Fitting a minibinder to a glucose transporter subunit

On the surface of PTS glucose transporter subunit IIA lies a patch of phenylalanine, valine, methionine and other nonpolar side chains, with histidines beside them and acidic residues around the rim. A helical minibinder of 65 residues covers this patch. All the structures and binding effects described here are predicted by computer, not measured in a lab.

Target sequence: MKSPLSGTVVPLEEVADEVFSERVMGDGVAVRPTGGKVLAPASGTIEKLFPGGHGVVIETPEGLQILVHVGLDTVQLKGDGFEVHAAEGETVGEGRLLVTVDLDRMAEFEVDLVSPVVVISGHRVEAIASGDVAAGDDLFEVR

Starting binder: MSKKELKKLRKIIIKYQRIGMKSKNPEIREIGKQLGFALFSHDAEKAAKKAKKLIKKMEALLAAQ

The predicted pose of the binder on its target:
Amino acid sequence: MKSPLSGTVVPLEEVADEVFSERVMGDGVAVRPTGGKVLAPASGTIEKLFPGGHGVVIETPEGLQILVHVGLDTVQLKGDGFEVHAAEGETVGEGRLLVTVDLDRMAEFEVDLVSPVVVISGHRVEAIASGDVAAGDDLFEVR
Amino acid sequence: MSKKELKKLRKIIIKYQRIGMKSKNPEIREIGKQLGFALFSHDAEKAAKKAKKLIKKMEALLAAQ
């Protein structure tokens, strides 16, 4: 799986939201973004796109379901600072721009931008990346 | 809904989400996933109503096993 964001890899255990840190949604990692582009981590169909742009689920042809959730509690922003470039039900290629995030606007809200990237289809994850990644770099493998 | 009621409901949703996401029953697992999505919905009242229906459905499925 490719990183949807440029930034610093953060272990899920360190995410300040129990839904992610306790792996209730599934296994994965998080990324603390340094860039505002959110790219498709794999080719597939957009199974879910939350109306505010703060979260997206891609389902691959193999049946993997990957949730990318931009920041914590960002649902409360109701789309402020997000620009959506894709639609629910759309088939997209890996690296397709899905969402643009205005990082300066997010800093004004003082939200935690750590962004979980989790597999919600019951598969396990082996982390490949640590430290800094660019969007499109290898992030983890799914087993 | 009040903040207190939403906080209590969130705890209940997470409880059932754990059960669902760990289940090998595909129908129960799908409910677990949908409960997770309710936590990320900005329409809190609509999400709460859907979550309560999902919880009742999961309880019925678990009781039937």
């Amino acid at each position: 799986m490719k990183s949807p964001l440029s930034g610093t890899v953060v272990p899920l255990e360190e995410v300040a939201d129990e839904v992610f840190s306790e792996r209730v949604m599934g296994d994965g990692v998080a990324v603390r973004p340094t860039g505002g582009k959110v790219l498709a981590p794999a080719s597939g169909t957009i199974e879910k796109l939350f109306p505010g742009g703060h979260g997206v689920v891609i389902e691959t042809p193999e049946g993997l379901q990957i949730l990318v959730h931009v920041g914590l509690d960002t649902v409360q922003l109701k789309g402020d600072g997000f620009e959506v470039h894709a639609a629910e039900g759309e088939t997209v290629g890996e690296g397709r721009l899905l969402v643009t995030v205005d990082l300066d606007r997010m800093a004004e809200f003082e939200v935690d931008l750590v962004s979980p990237v989790v597999v919600i289809s019951g598969h396990r994850v082996e982390a490949i990346a640590s430290g800094d990644v660019a969007a499109g770099d290898d992030l983890f493998e799914v087993r | 809904m009040s903040k207190k009621e939403l906080k209590k409901l969130r705890k209940i949703i997470i409880k059932y989400q754990r059960i669902g996401m760990k289940s090998k029953n595909p129908e129960i697992r799908e409910i677990g996933k949908q409960l997770g999505f309710a936590l990320f919905s900005h329409d809190a009242e609509k999400a709460a109503k859907k979550a309560k229906k999902l919880i009742k459905k999961m309880e019925a499925l678990l009781a039937a096993q």

The binder's first helix runs along target residues Asp17 to Met25, while its second lies across target Phe50 and Ile120. Each design makes replacements in the best design so far, initially the starting binder, and is compared with it. Replacements carry forward only where stated.

What happens with Phe37Met, Leu39Phe and Phe40Tyr in the second helix? Binder Phe37 rests on target Phe50, Val57 and Ile120, and binder Leu39 grazes target Val19. Binder Phe40 sits against target Phe20, Met25, Phe50 and His69, its backbone hydrogen-bonded to target His54.

Result: Predicted binding is far weaker, and the binder cannot be placed reliably. Disturbing both aromatic contacts may spoil the fit, though no single replacement can be blamed.

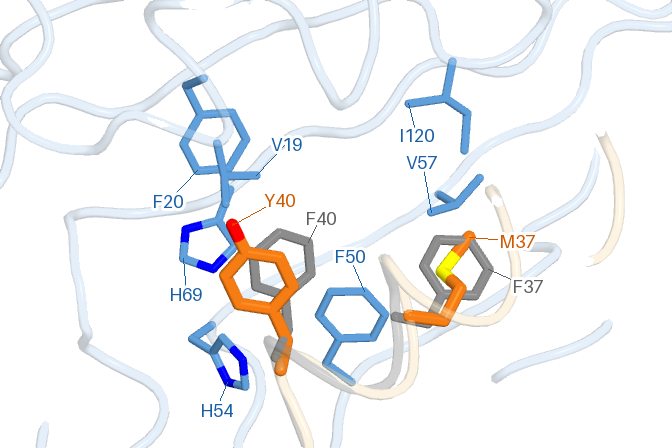
Phe40Tyr and Phe37Met, with old side chains gray, new ones orange, and target residues including Phe20, Phe50 and His69 blue. These views use one predicted model apiece and draw its polar contacts as dashes; some don't hold up in repeat predictions, and the text doesn't count them.

How do Gln17Tyr, Arg29Tyr and Lys33Gly fare? In the binder's first helix, Gln17 touches target Val24. In its second, Arg29 hydrogen-bonds to the backbone of target Ile120, while Lys33 makes a salt bridge with target Glu47 and contacts target Gln65 and Ile120.

Result: The design scores far below the starting binder, with no dependable bound arrangement. Lost polar contacts and a helix loosened by glycine could both contribute.

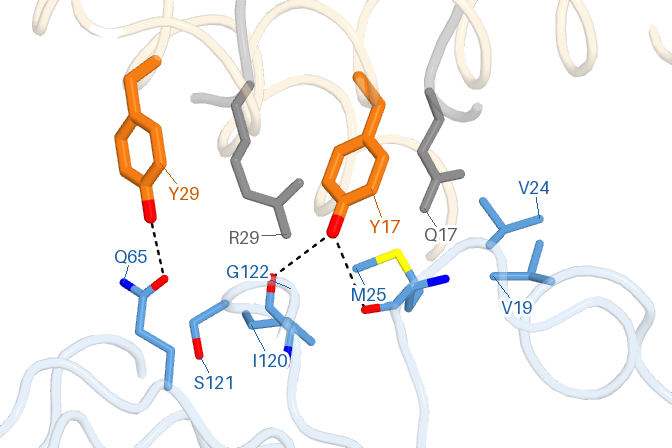
Gln17Tyr and Arg29Tyr with target residues including Val24, Gln65 and Ile120.

What about Ile14Leu, Phe37Ser and Phe40Asn? Binder Ile14, in the first helix, lies against target Glu18 and Val19, and both phenylalanines cover the nonpolar patch.

Result: Predicted binding is about the same. However, the binder sits differently, and none of the new residues keeps a steady contact, so the tie says little about their value in the original arrangement.

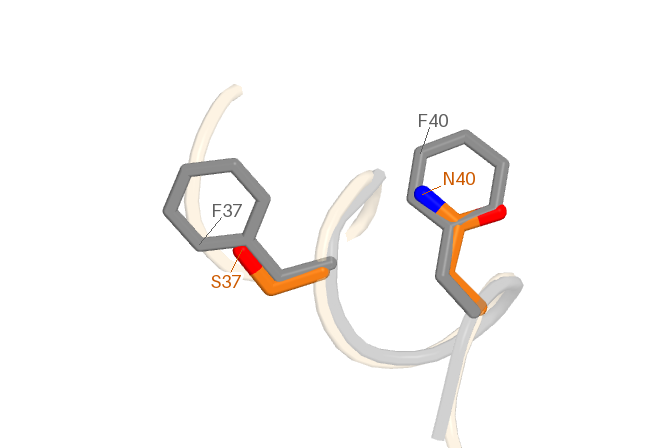
Phe40Asn and Phe37Ser, with the old binder overlaid on the new placement.

What follows from Arg18Gln, Arg29Lys and Leu39Ile? Binder Arg18, in the first helix, forms a salt bridge with target Glu22 and leans on target Val24. Binder Arg29 and Leu39 reach target Ile120 and Val19, respectively.

Result: Predicted binding is weaker, and the binder's position becomes uncertain. Neutral glutamine cannot keep the salt bridge, which may be part of the cost.

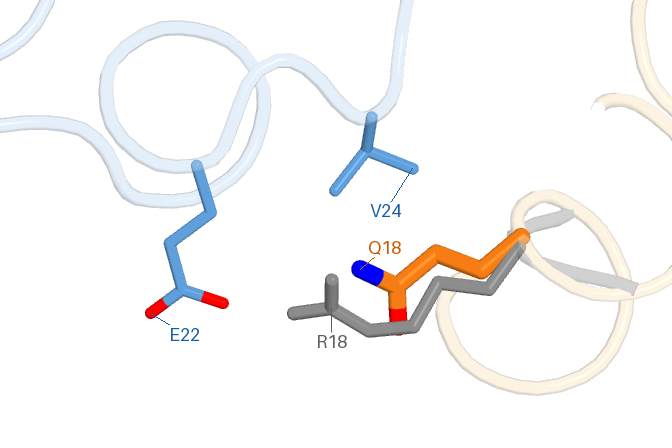
Arg18Gln with target Glu22 and Val24, the variant overlaid on the earlier design's placement.

Does Gln17Ile alone make a difference? The binder's polar glutamine lies against target Val24.

Result: Predicted binding is far stronger, and this becomes the best design so far. Binder Ile17 still touches target Val24, which binder Ile14 now reaches too, while binder Phe40 gains target Leu67. A nonpolar side chain probably suits the valine better and helps both helices settle.

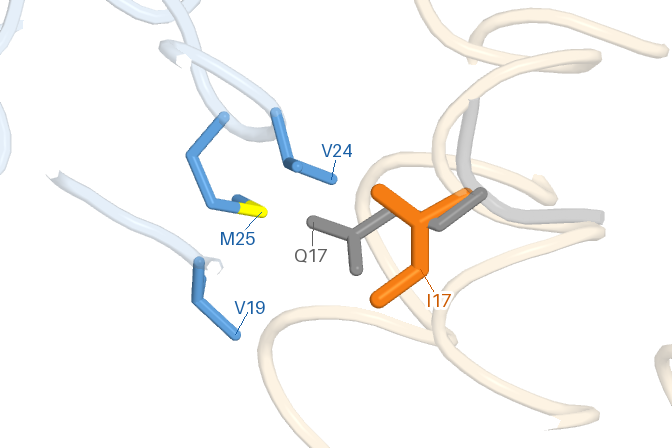
Gln17Ile with target Val19, Val24 and Met25.

With binder Ile17 carried forward, what do Arg29Tyr, Phe37Ser and Phe40Ala do? The arginine bonds to the backbone of target Ile120, and the phenylalanines share target Phe50 and its neighbors.

Result: This design falls far below the best so far and has no trustworthy placement. Serine and alanine are probably too small to cover the patch in this arrangement, though the tyrosine may also matter.

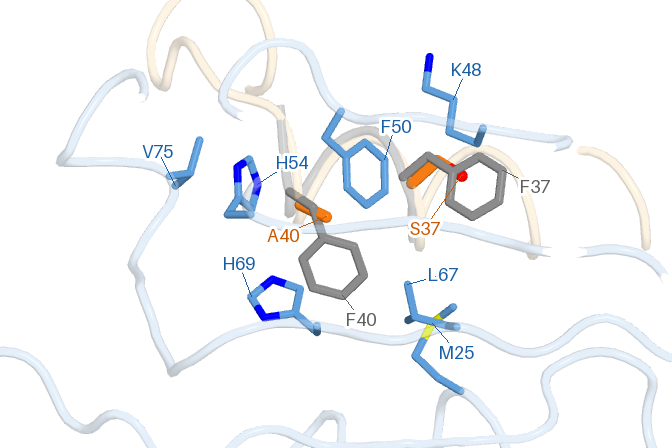
Phe40Ala and Phe37Ser with target residues including Lys48, Phe50 and Leu67.

What does the charge reversal Lys57Glu do? Binder Lys57 sits in the third helix, with no lasting target contact.

Result: Predicted binding is essentially unchanged. The glutamate finds no partner on the target either, which likely explains the tie.

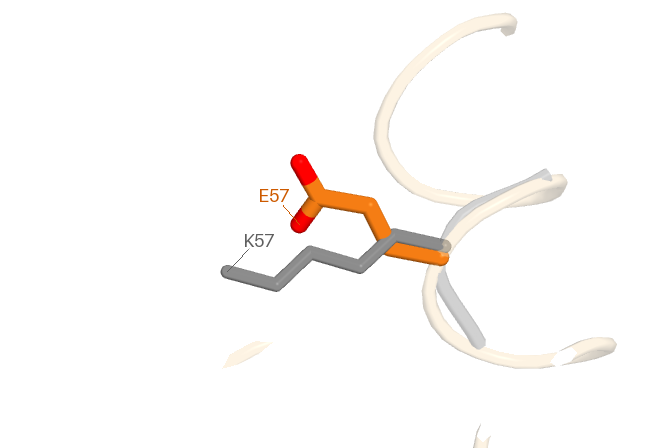
Lys57Glu, with no target residue near enough to show.

How does the binder respond to Met21Trp, Arg29Asn and Gly36Phe? Its first-helix Met21 touches target Met25 and Ile120, its Arg29 bonds to the target backbone, and its second-helix Gly36 just brushes target Met25.

Result: Predicted binding is far weaker. The tryptophan adds target Gly26 and Gly122, the phenylalanine meets target Val19, Met25 and Leu67, and the asparagine loses contact. Binder Ile14 also leaves target Val19, and binder Phe40 leaves target Leu67, suggesting that the added bulk displaces existing packing.

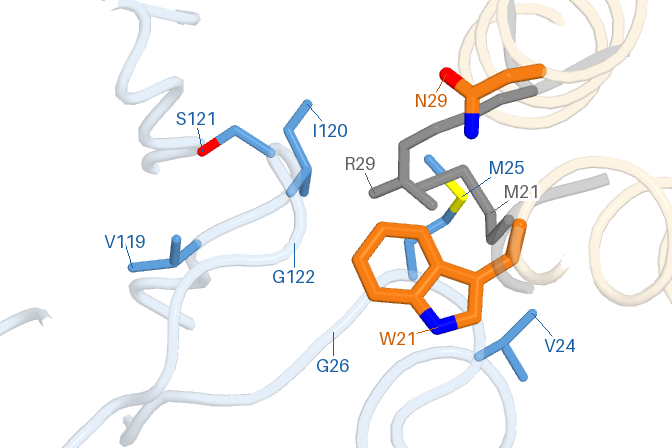
Met21Trp and Arg29Asn with target residues including Met25, Gly26 and Ile120.

Does adding a hydroxyl through Phe37Tyr matter? The binder's ring currently lies against target Lys48, Phe50, Val57 and Ile120.

Result: The two designs score about level, and phenylalanine stays. Tyrosine keeps the same partners, so the shared ring appears to do the work.

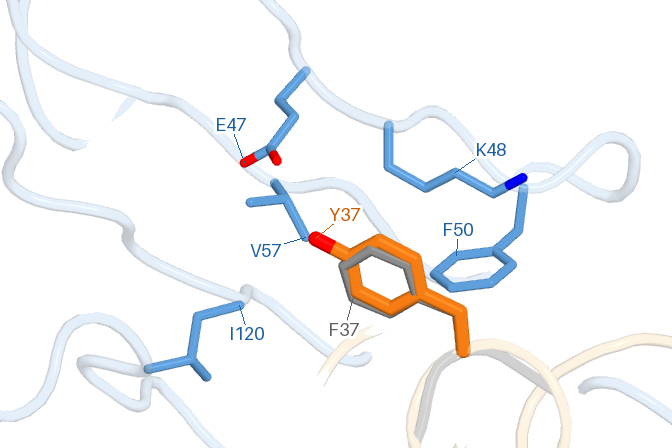
Phe37Tyr with target Glu47, Lys48, Phe50, Val57 and Ile120.

What comes of Arg10Pro, Arg29Lys and Gly36Tyr? Binder Arg10, in the first helix, forms a salt bridge with target Asp17. Binder Arg29 bonds to target Ile120, and binder Gly36 skims target Met25.

Result: The design scores below the best so far. The tyrosine enters the nonpolar patch and hydrogen-bonds to target His69, but the arginines' salt bridge and hydrogen bond disappear, and binder Ile14, Phe37 and Phe40 lose some packing. Crowding and proline's tendency to break helices are both plausible causes.

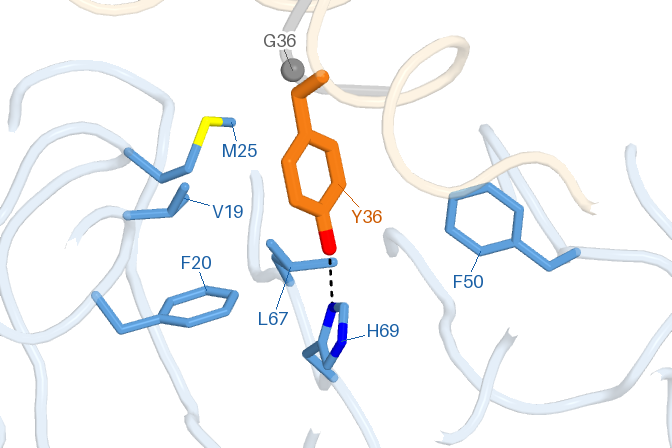
Gly36Tyr with target residues including Phe20, Met25 and His69.

Where do Phe40Met, His42Glu and Glu59Gln lead? Binder Phe40 now contacts target Val19, Phe20, Phe50, Leu67 and His69. The binder's loop residue His42 rests on target Pro51, while its third-helix Glu59 has no regular target partner.

Result: Predicted binding is stronger, and all three replacements carry forward. Binder Met40 fits against target Phe20, Met25, Phe50, Leu67 and His69, keeping the backbone bond to target His54. Binder Ser41 gains target Phe50, binder Glu42 grazes target Val75, and binder Gln59 stays clear. Flexible methionine may follow the surface better than a rigid ring, but it cannot be given sole credit.

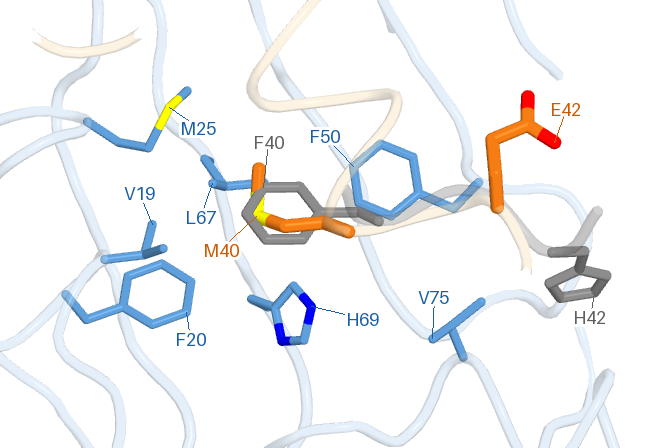
Phe40Met and His42Glu with target residues including Phe20, Phe50 and Val75.

What if Met40Gly removes that side chain, which spans the patch from target Phe20 to His69?

Result: Predicted binding weakens. The backbone bond to target His54 survives and binder Glu42 picks up contacts with target Gly52, Val75 and Lys78, but the packing by binder positions 40 and 41 is gone. The methionine's nonpolar coverage seems worth more than those gains.

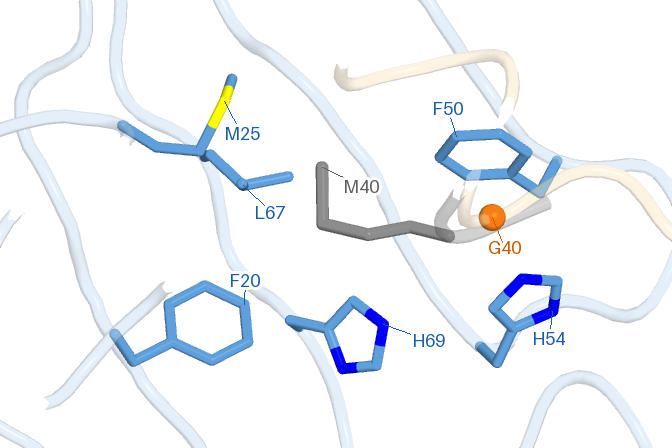
Met40Gly with target residues including Phe20, Phe50 and His54.

How do Met21Val, Met40Leu and Ser41Phe work together? Binder Met21 touches target Met25 and Ile120, binder Met40 fills the central patch, and neighboring binder Ser41 meets target Phe50.

Result: The combination scores far below the best design so far. Valine only skims target Val24, and leucine contacts target Val19, Phe20 and His69, while the new ring occupies target Phe50, His54 and Leu67, among others. The valine may be too short, and the ring may crowd its neighbor.

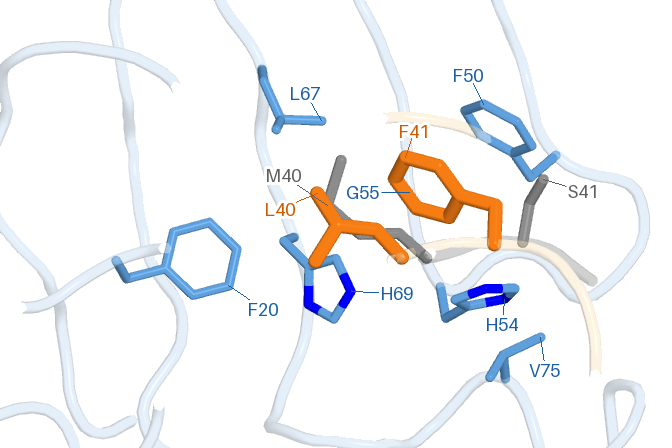
Met40Leu and Ser41Phe with target residues including Phe50, His54 and His69.

Does Lys7Leu change anything? Binder Lys7 lies early in the first helix, without a consistent target contact.

Result: Predicted binding holds about steady. Leucine does not engage the target either, so its nonpolar surface probably goes unused.

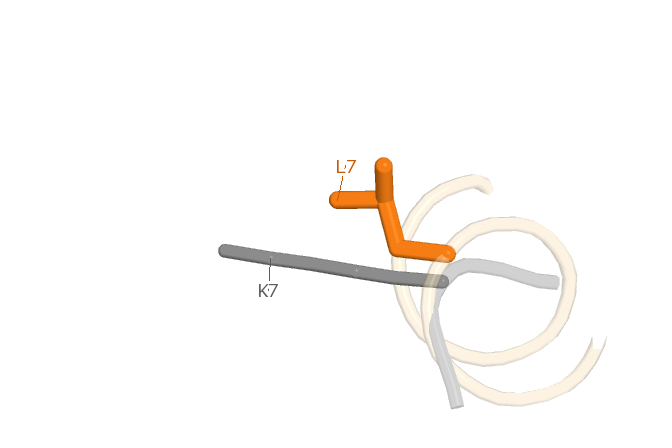
Lys7Leu, with no target residue close enough to draw.

What is the effect of Arg10His, Arg18Tyr and Gly36Phe? The binder's arginines pair with target Asp17 and Glu22, and its glycine lightly touches target Met25.

Result: Predicted binding is much weaker. Both salt bridges vanish, although the tyrosine keeps target Val24. The phenylalanine reaches target Val19, Phe20, Met25 and Leu67, while binder Met21 and Phe37 lose target Ile120. Lost charge pairing and added bulk could each be responsible.

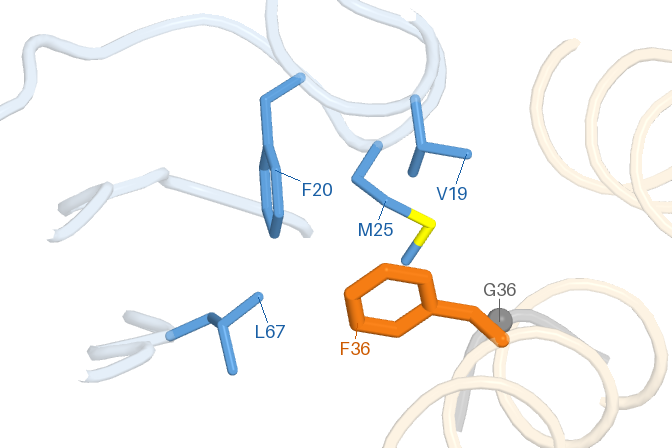
Gly36Phe with target Val19, Phe20, Met25 and Leu67.

And Leu6Tyr? Binder Leu6, in the first helix, has no persistent contact with the target.

Result: The design scores roughly even with the best so far. The tyrosine also makes no lasting contact, presumably because it lies outside the interface.

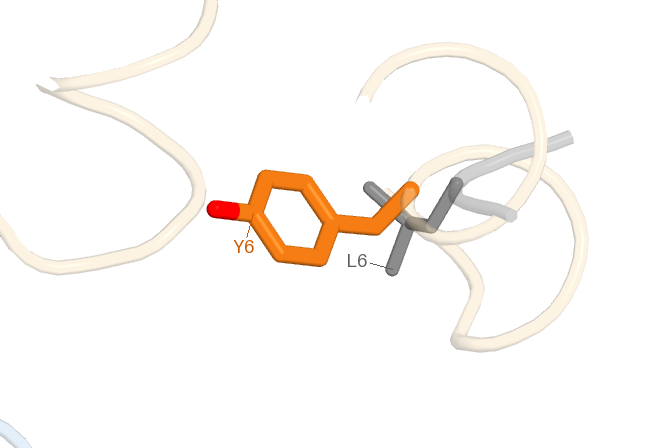
Leu6Tyr, with no target residue near enough to appear.

What does Gly36Trp do by itself? The binder's glycine, which has no side chain, makes only glancing contact with target Met25.

Result: Predicted binding is far weaker. Tryptophan touches target Phe20, Met25, Phe50, Leu67 and His69, yet binder Arg10 loses its salt bridge and binder Ile14 leaves target Glu18 and Val24. Binder Glu30 also approaches the like-charged target Glu47. Here the loss traces to one replacement, whose bulk likely shifts the helices out of their fit.

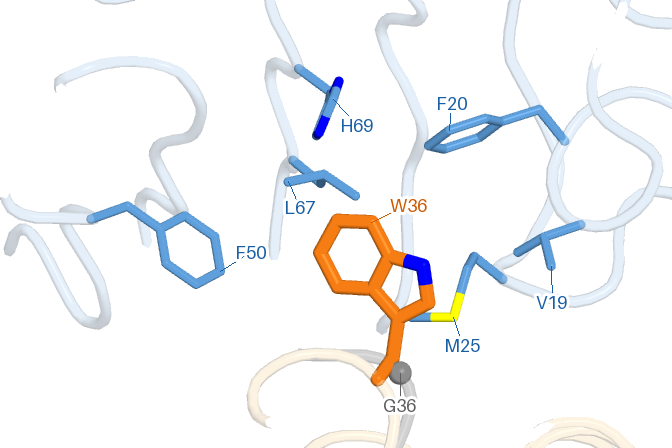
Gly36Trp with target residues including Phe20, Met25 and Phe50.

How do Ile13Thr, Glu42Ser and Ala47Gly compare? Binder Glu42 brushes target Val75, while binder Ile13 and Ala47, in the first and third helices, have no steady target partners.

Result: There is little change in predicted binding. Serine keeps the same light touch and the others remain uninvolved, so these side chains seem to contribute little.

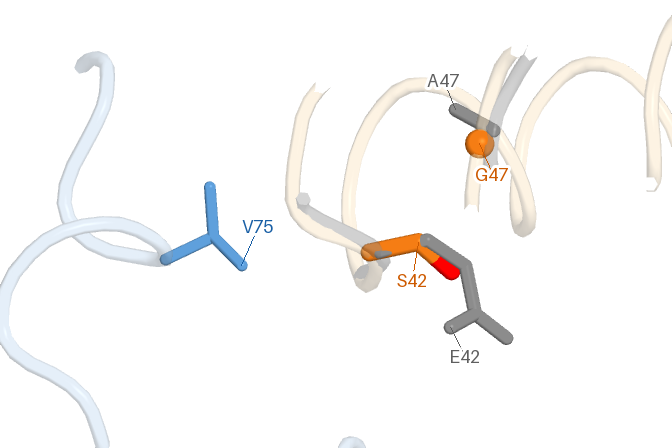
Glu42Ser and Ala47Gly with target Val75.

What happens with Lys8Arg, which keeps the positive charge? Binder Lys8, in the first helix, makes no stable target contact.

Result: The designs score about the same, probably because arginine finds no target partner either.

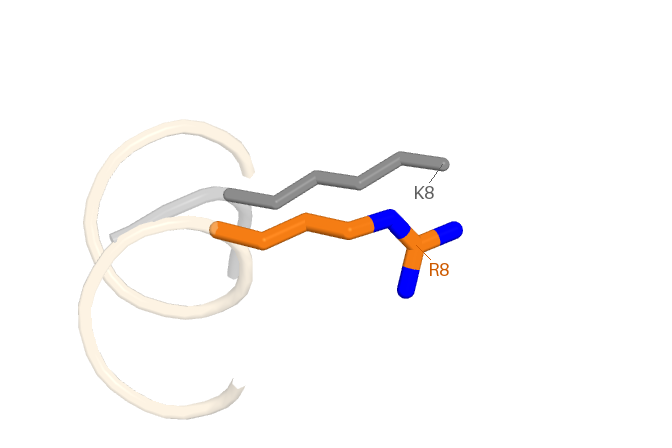
Lys8Arg, with no target residue within drawing distance.

The best design overall carries Gln17Ile, Phe40Met, His42Glu and Glu59Gln. It scores far above the starting binder, and its interface is predicted with confidence.

Final binder: MSKKELKKLRKIIIKYIRIGMKSKNPEIREIGKQLGFALMSEDAEKAAKKAKKLIKKMQALLAAQ

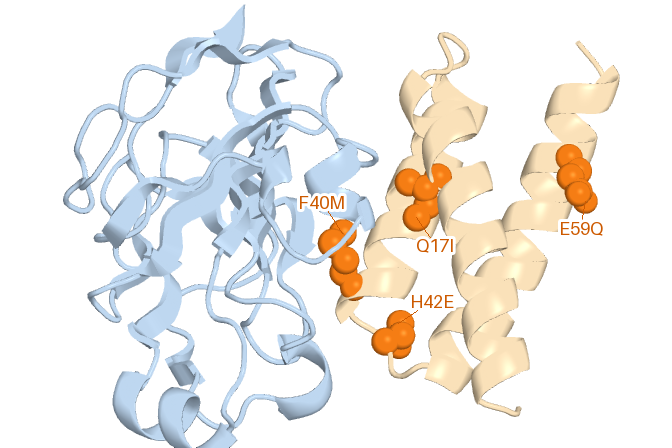
The final complex, with the target pale blue, the binder pale orange and side chains that differ from the start as orange spheres.

For this target, the predictions favor closely fitted nonpolar side chains on two helices. The clearest gain is isoleucine at binder position 17, against target Val24, with binder Ile14 and Met21 covering the surface on either side. Binder position 37 takes phenylalanine or tyrosine about equally well over target Phe50 and Ile120. Binder position 40 favors a substantial nonpolar side chain: methionine scores above glycine, although its advantage over phenylalanine appears only alongside other replacements.

Around that core, the best design keeps binder Arg10, Arg18 and Lys33 opposite target Asp17, Glu22 and Glu47. Designs that remove these charges score lower, though always with other changes present. The predictions favor keeping binder Gly36 and avoiding large rings there, which gain contacts while costing established ones. Replacements away from the contact surface make little difference, so the predicted opportunity lies in matching the nonpolar patch while leaving room for both helices to sit.